Engineer: The target is L-rhamnose mutarotase from Clostridia: MERVAFRLKLRPGKKEEYKKMHDEIWPEMLAVLAEAKISNYTIWCSGDDLFGYYEVPDRNHSNRVLASSPVIARWNEVMANIYYPDIDPETGTVREMELMFKYNLTE

The starting nanobody, numbered sequentially rather than by an antibody scheme: QVQLQESGGGLVQPGGSLRLSCAASGSISGLSYMGWYRQAPGKQREPVAISPTPTVTDYAEPVKGRFTISRDNAQNKVYLQMNSLKPEDTAVYYCWLLEGPFTPSSWGQGTQVTVSS

Analyst: All structures and binding effects here are computed, not measured, and may be mistaken.

Engineer: The first step is L31D+T53E. The binder's L31 in CDR1 and T53 in CDR2 both rest against target E77. What happens?

Analyst: The pair is predicted to diminish binding, so the starting design remains the incumbent. The variant has no reliable placement on the target. Two new acids near E77 may be repelled, though neither swap is isolated.

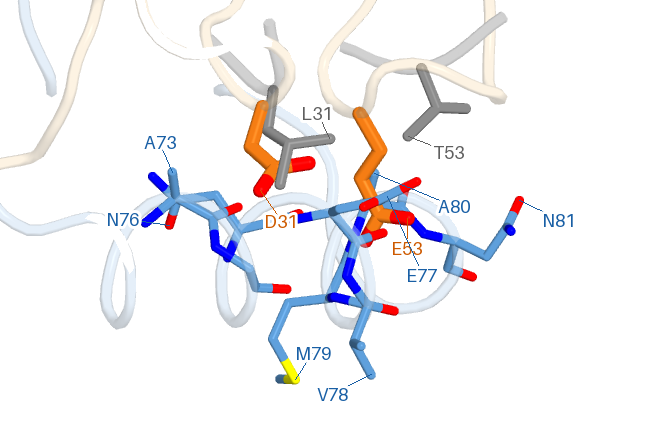
L31D+T53E laid onto the earlier pose near target E77, with old side chains gray, new ones orange and target residues blue. These views use one predicted model apiece and draw its polar contacts as dashes; the text goes by what most predictions agree on, which may be fewer bonds.

Engineer: What about G100F+P101V in CDR3? The old residues only graze target A67 and I72, respectively.

Analyst: Computed binding goes up, and both swaps are kept. The pose shifts, with F100 meeting target L66 and I72, and V101 reaching target L8 and Y83. The loop probably buries more hydrophobic surface, but the credit belongs to the pair.

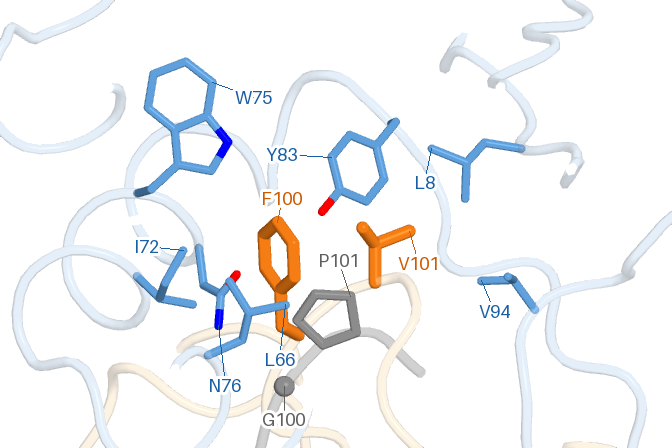
G100F+P101V with target L8, L66, I72 and Y83.

Engineer: Next is L31T. The leucine now lies against target A73 and E77.

Analyst: Predicted affinity holds about level, and the incumbent stays. Threonine only brushes target A73, N76 and E77, suggesting that the leucine's contacts contribute little.

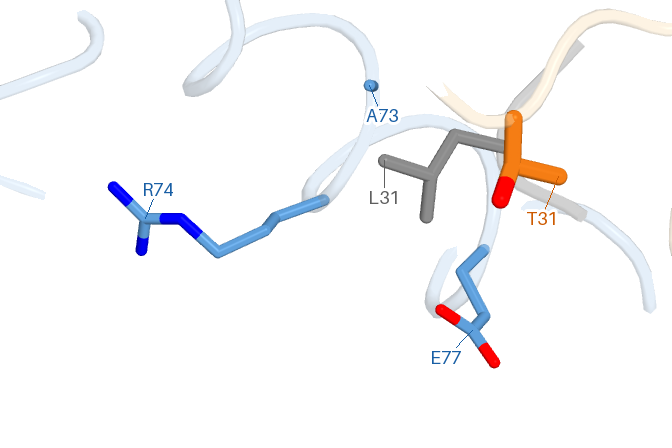
L31T beside target A73 and E77.

Engineer: And L31E+L98S? L31 touches target A73 and E77, while L98 in CDR3 skims target P85 and I87.

Analyst: This is expected to hurt, and we keep neither. E31 puts a negative charge near target E77, and S98 makes no lasting contact. Repulsion, lost hydrophobic surface or both could be responsible.

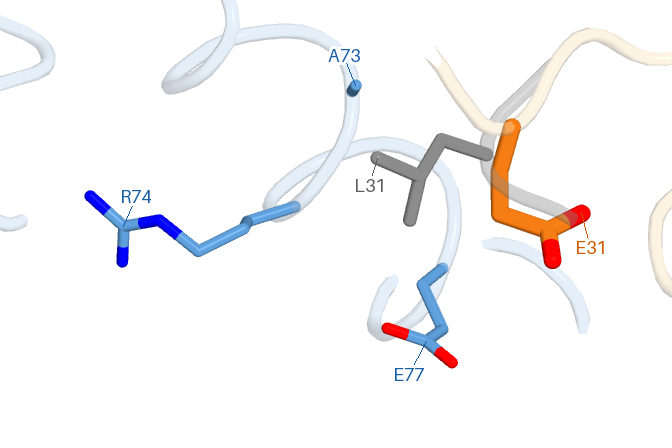
L31E near target A73 and E77.

Engineer: How does P52Y fare? This CDR2 proline sits against target A80.

Analyst: It is predicted to strengthen binding and joins the incumbent. Y52 reaches target Y84, taking over that contact from binder D58. Binder S29 and Y33 also gain hydrogen bonds to the target backbone. The larger aromatic side chain plausibly covers Y84 and helps seat the neighboring loop.

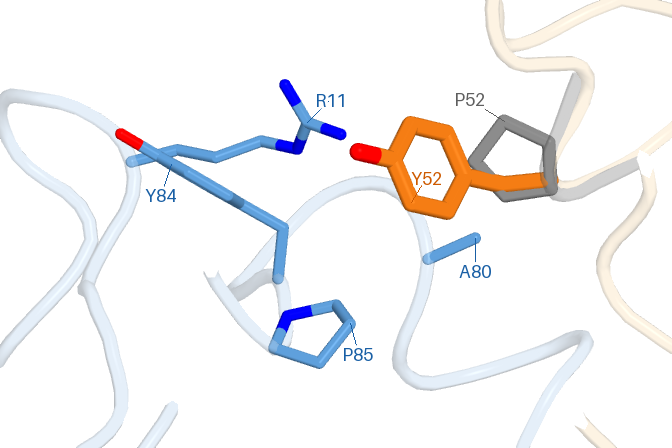
P52Y with target A80, Y84 and P85.

Engineer: Then S29N+T53F. S29 in CDR1 hydrogen-bonds to the backbone of target A67 and S69 and touches S68. T53 contacts target E77.

Analyst: Predicted affinity falls, so both are dropped. N29 touches target S68, S69 and A73 without the serine's hydrogen bonds. F53 still meets E77, but binder L31 no longer does. The lost bonds may matter, or a phenyl ring may suit that charged neighbor poorly.

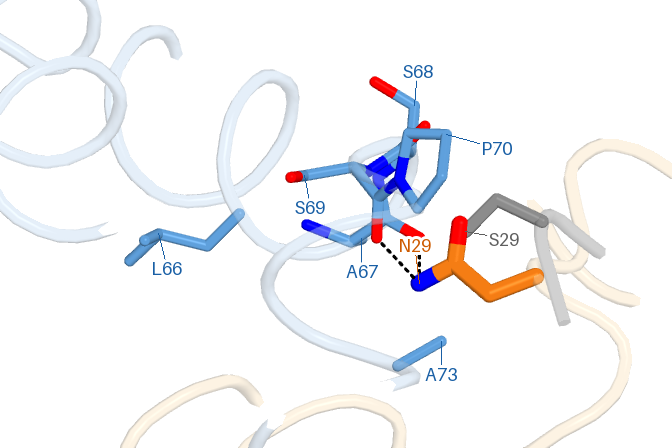
S29N beside target A67, S68, S69 and A73.

Engineer: What does S105G do? This CDR3 serine nestles against target G92 and hydrogen-bonds to its backbone.

Analyst: It is predicted to boost binding, and we carry it forward. The G105 backbone bonds to target T93. In the binder's framework, Y37 gains contact with target P89, and R45 bonds to the backbone of P89 and E90. Removing the side chain probably lets this target loop settle closer.

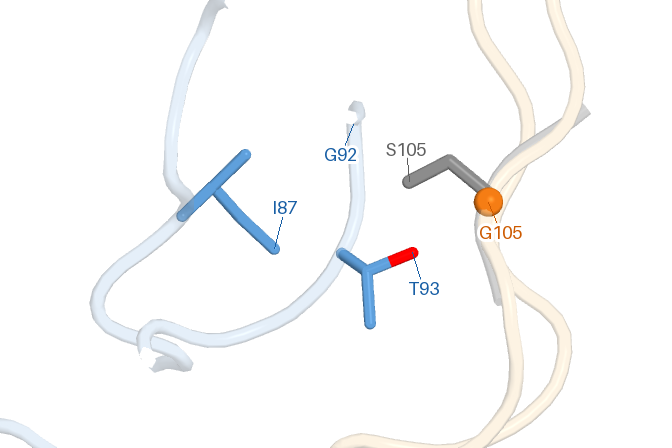
S105G beside target I87, G92 and T93.

Engineer: Now L31P+Y33M, both in CDR1. L31 touches target E77. Y33 lies against target N76 and P85 and hydrogen-bonds to the N76 backbone.

Analyst: Computed binding goes down, leaving the incumbent in place. P31 contacts target A73 and E77, while M33 keeps P85 but loses N76. The missing ring may be the cost, although proline could also constrain the loop.

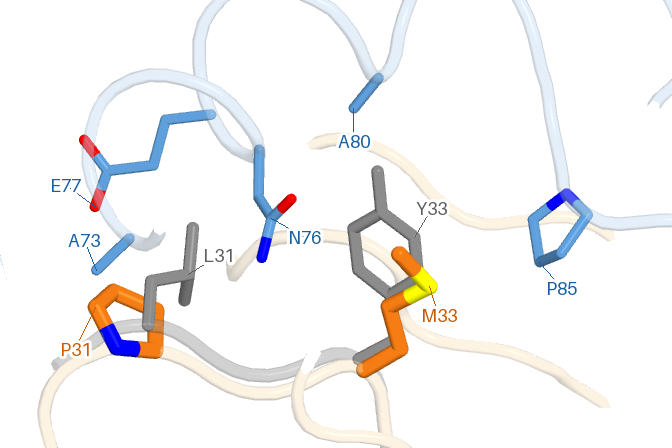
L31P+Y33M with target A73, N76, E77 and P85.

Engineer: And Y33V+G105P? Y33 spans target N76 and P85, and the G105 backbone bonds to target T93.

Analyst: Predicted affinity falls sharply, and the pair is discarded. The pose shifts, and V33 only grazes target I87. P105 touches T93 without the hydrogen bond, consistent with proline lacking a backbone NH. Either swap could contribute.

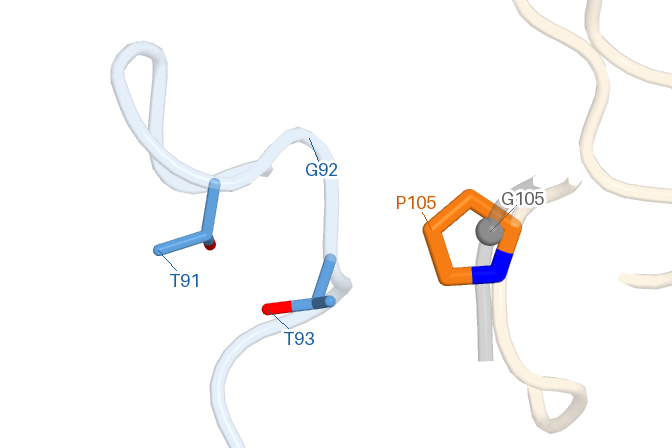
G105P near target T91, G92 and T93, with the old binder laid onto the new pose.

Engineer: What about L98M? The leucine rests on target P85.

Analyst: It is expected to hurt, so leucine stays. Methionine reaches target I87 and T93 as well as P85, so the contacts don't explain the result.

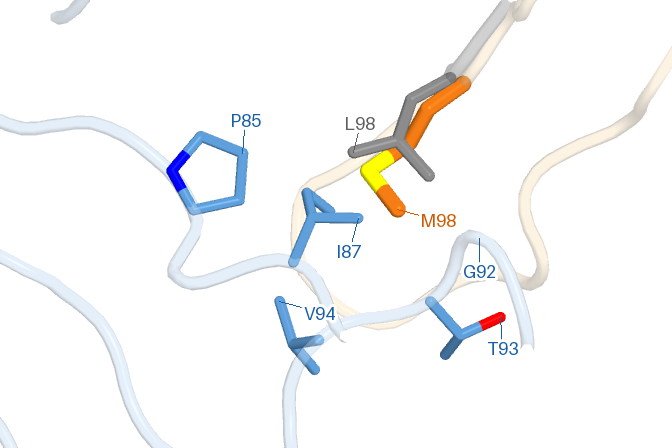
L98M with target P85, I87 and T93.

Engineer: Next, L31N+W96S. L31 touches target E77. W96 in CDR3 leans on target I87 and hydrogen-bonds to the backbone of target G92.

Analyst: The pair is predicted to weaken binding greatly and is set aside. N31 gains hydrogen bonds with target A73 and N76, but S96 has no stable partner. Losing tryptophan's broad surface and hydrogen bond is the likelier cause, though it isn't isolated.

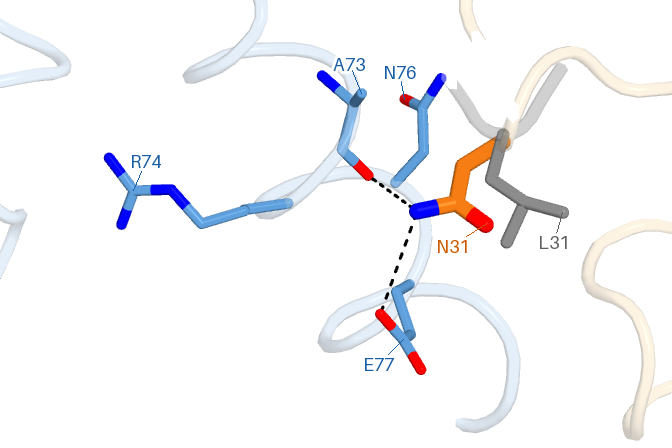
L31N near target A73, N76 and E77.

Engineer: What about Y33V alone, replacing the tyrosine that contacts target N76 and P85?

Analyst: Computed binding goes down, and tyrosine stays. Valine makes no consistent contact, probably being too short, and binder L98 loses target P85. The drop is smaller than with Y33V+G105P, suggesting that the proline added harm of its own.

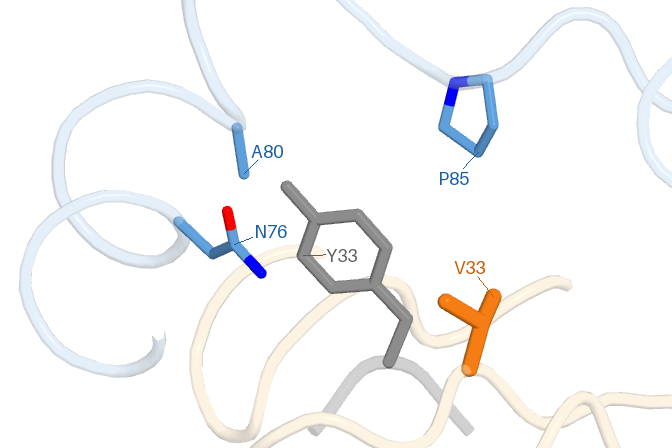
Y33V with target N76, A80 and P85.

Engineer: Then S29G+Y33F. S29 touches target S68 and bonds to the backbone of A67 and S69. Y33 touches target N76 and P85 and bonds to the N76 backbone.

Analyst: Predicted affinity is essentially unchanged, as is the incumbent. G29 bonds to A67 through its backbone, and F33 still covers N76 and P85. Both hydroxyls appear dispensable, so the ring is probably what counts at position 33.

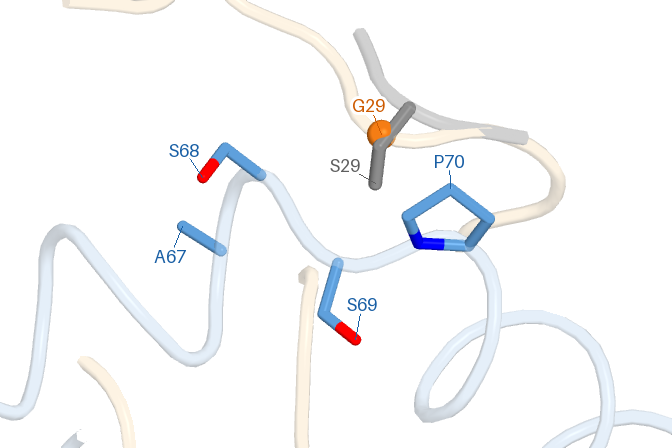
S29G beside target A67, S68 and S69.

Engineer: How about L31G+F102L? L31 touches target E77, and F102 in CDR3 sits among target F6, I38, Y41, Y54 and L66.

Analyst: Together they are expected to help, and both enter the incumbent. The G31 backbone bonds to target N76. L102 retains the phenylalanine's partners except I38, and binder V101 gains target V94. A more flexible CDR1 or an easier fit in the pocket could explain it, but their shares can't be separated.

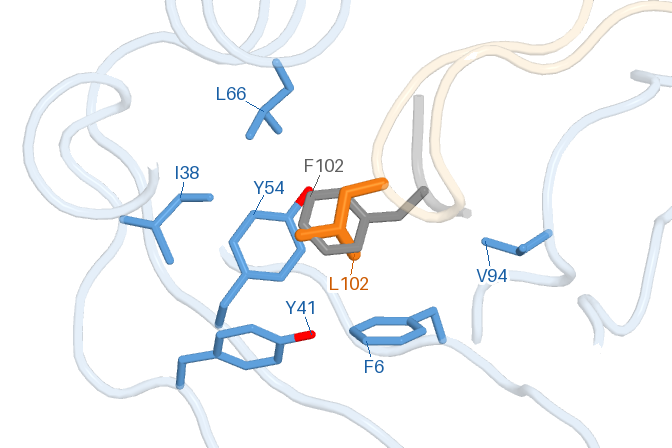
F102L among target F6, I38, Y41, Y54 and L66.

Engineer: And G30S? This CDR1 glycine has no persistent contact with the target.

Analyst: Computed binding stays about the same, and glycine remains. Serine finds no partner either, which probably explains the indifference.

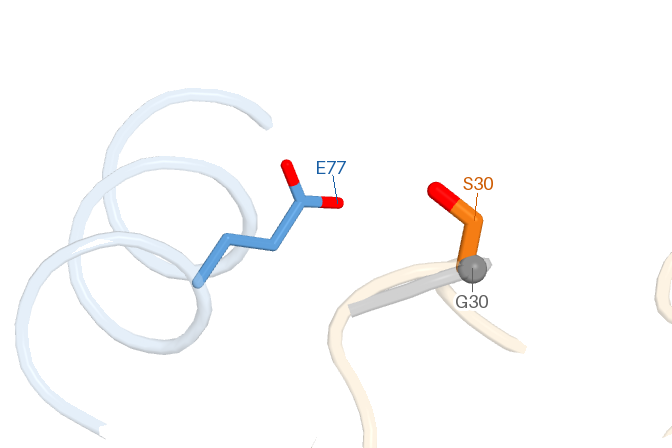
G30S with target E77.

Engineer: Now F100L+G105N. F100 lies against target L66 and I72, and the G105 backbone bonds to target T93.

Analyst: Computed binding goes down steeply, so neither is kept. L100 touches target N63, L66 and A67 but loses I72. N105 contacts target G92 and T93 and bonds to the T91 backbone instead. Binder G31 and Y33 lose their contacts with target N76. A smaller residue at 100, a larger one at 105 or both may unseat the loops.

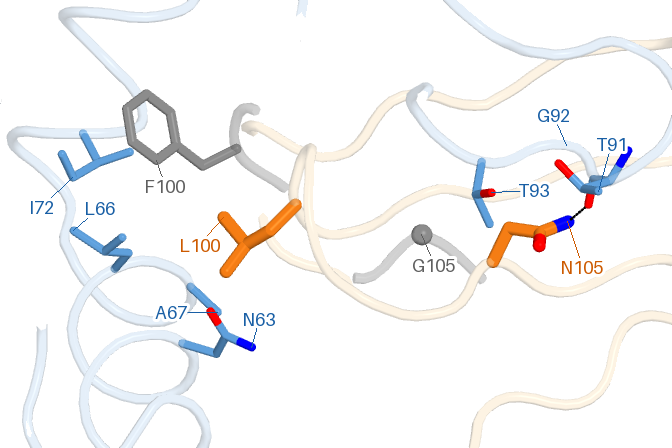
F100L+G105N with target L66, I72, T91, G92 and T93.

Engineer: What does V101I do? This CDR3 valine touches target L8, Y83, P85 and V94.

Analyst: Predicted affinity hardly moves, so valine stays. Isoleucine keeps L8, Y83 and V94 but not P85. The site seems to accept either branched side chain, with no reward for extra bulk.

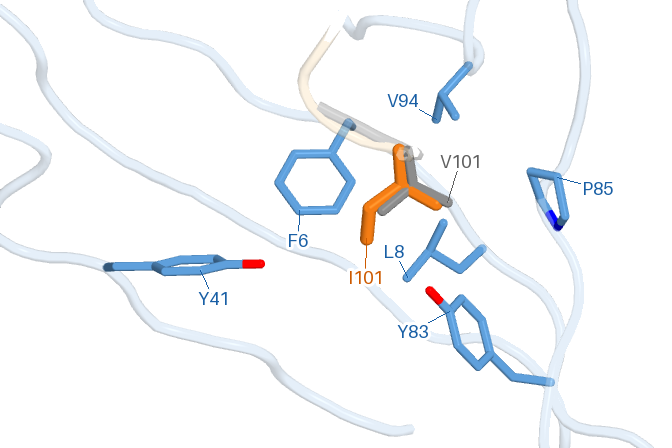
V101I among target L8, Y83, P85 and V94.

Engineer: Which design is best overall?

Analyst: The incumbent with L31G+P52Y+G100F+P101V+F102L+S105G. Its predicted affinity is far above the start's, and its interface is modelled with confidence.

Its sequence is: QVQLQESGGGLVQPGGSLRLSCAASGSISGGSYMGWYRQAPGKQREPVAISYTPTVTDYAEPVKGRFTISRDNAQNKVYLQMNSLKPEDTAVYYCWLLEFVLTPGSWGQGTQVTVSS

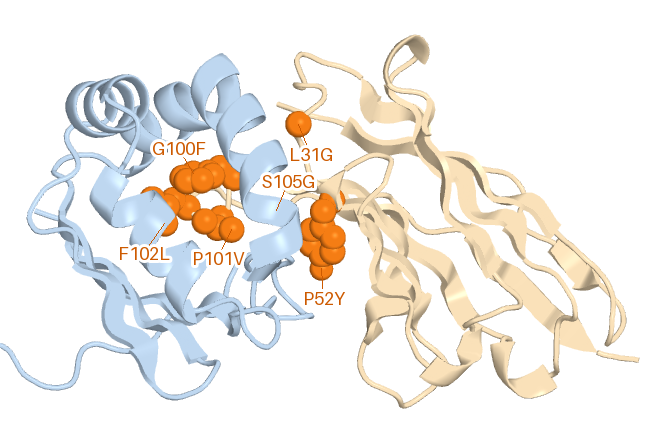
The whole final complex, with the target pale blue, the binder pale orange and side chains that differ from the start as orange spheres.

Engineer: So what does this target want from a binder?

Analyst: The predictions favor a hydrophobic CDR3 tip: F100 against target L66 and I72, valine or isoleucine at 101 against target L8 and Y83, and L102 among target F6, Y41, Y54 and L66. The support for F100 and L102 comes from paired swaps.

Around that tip, they favor an aromatic ring at binder 33 over target N76 and P85, tyrosine at 52 against target Y84, and leucine over methionine at 98. Glycine suits 105, where the backbone meets target T93. Binder W96 against target I87 and G92 looks worth preserving. So does the salt bridge from binder D58 to target R11, though no swap tests it. Position 31 needs no large side chain.

The predictions disfavor losing the ring at 33 and proline at 105. On the weaker evidence of paired swaps, they also disfavor acids facing target E77, a small residue at 96 and asparagine at 105.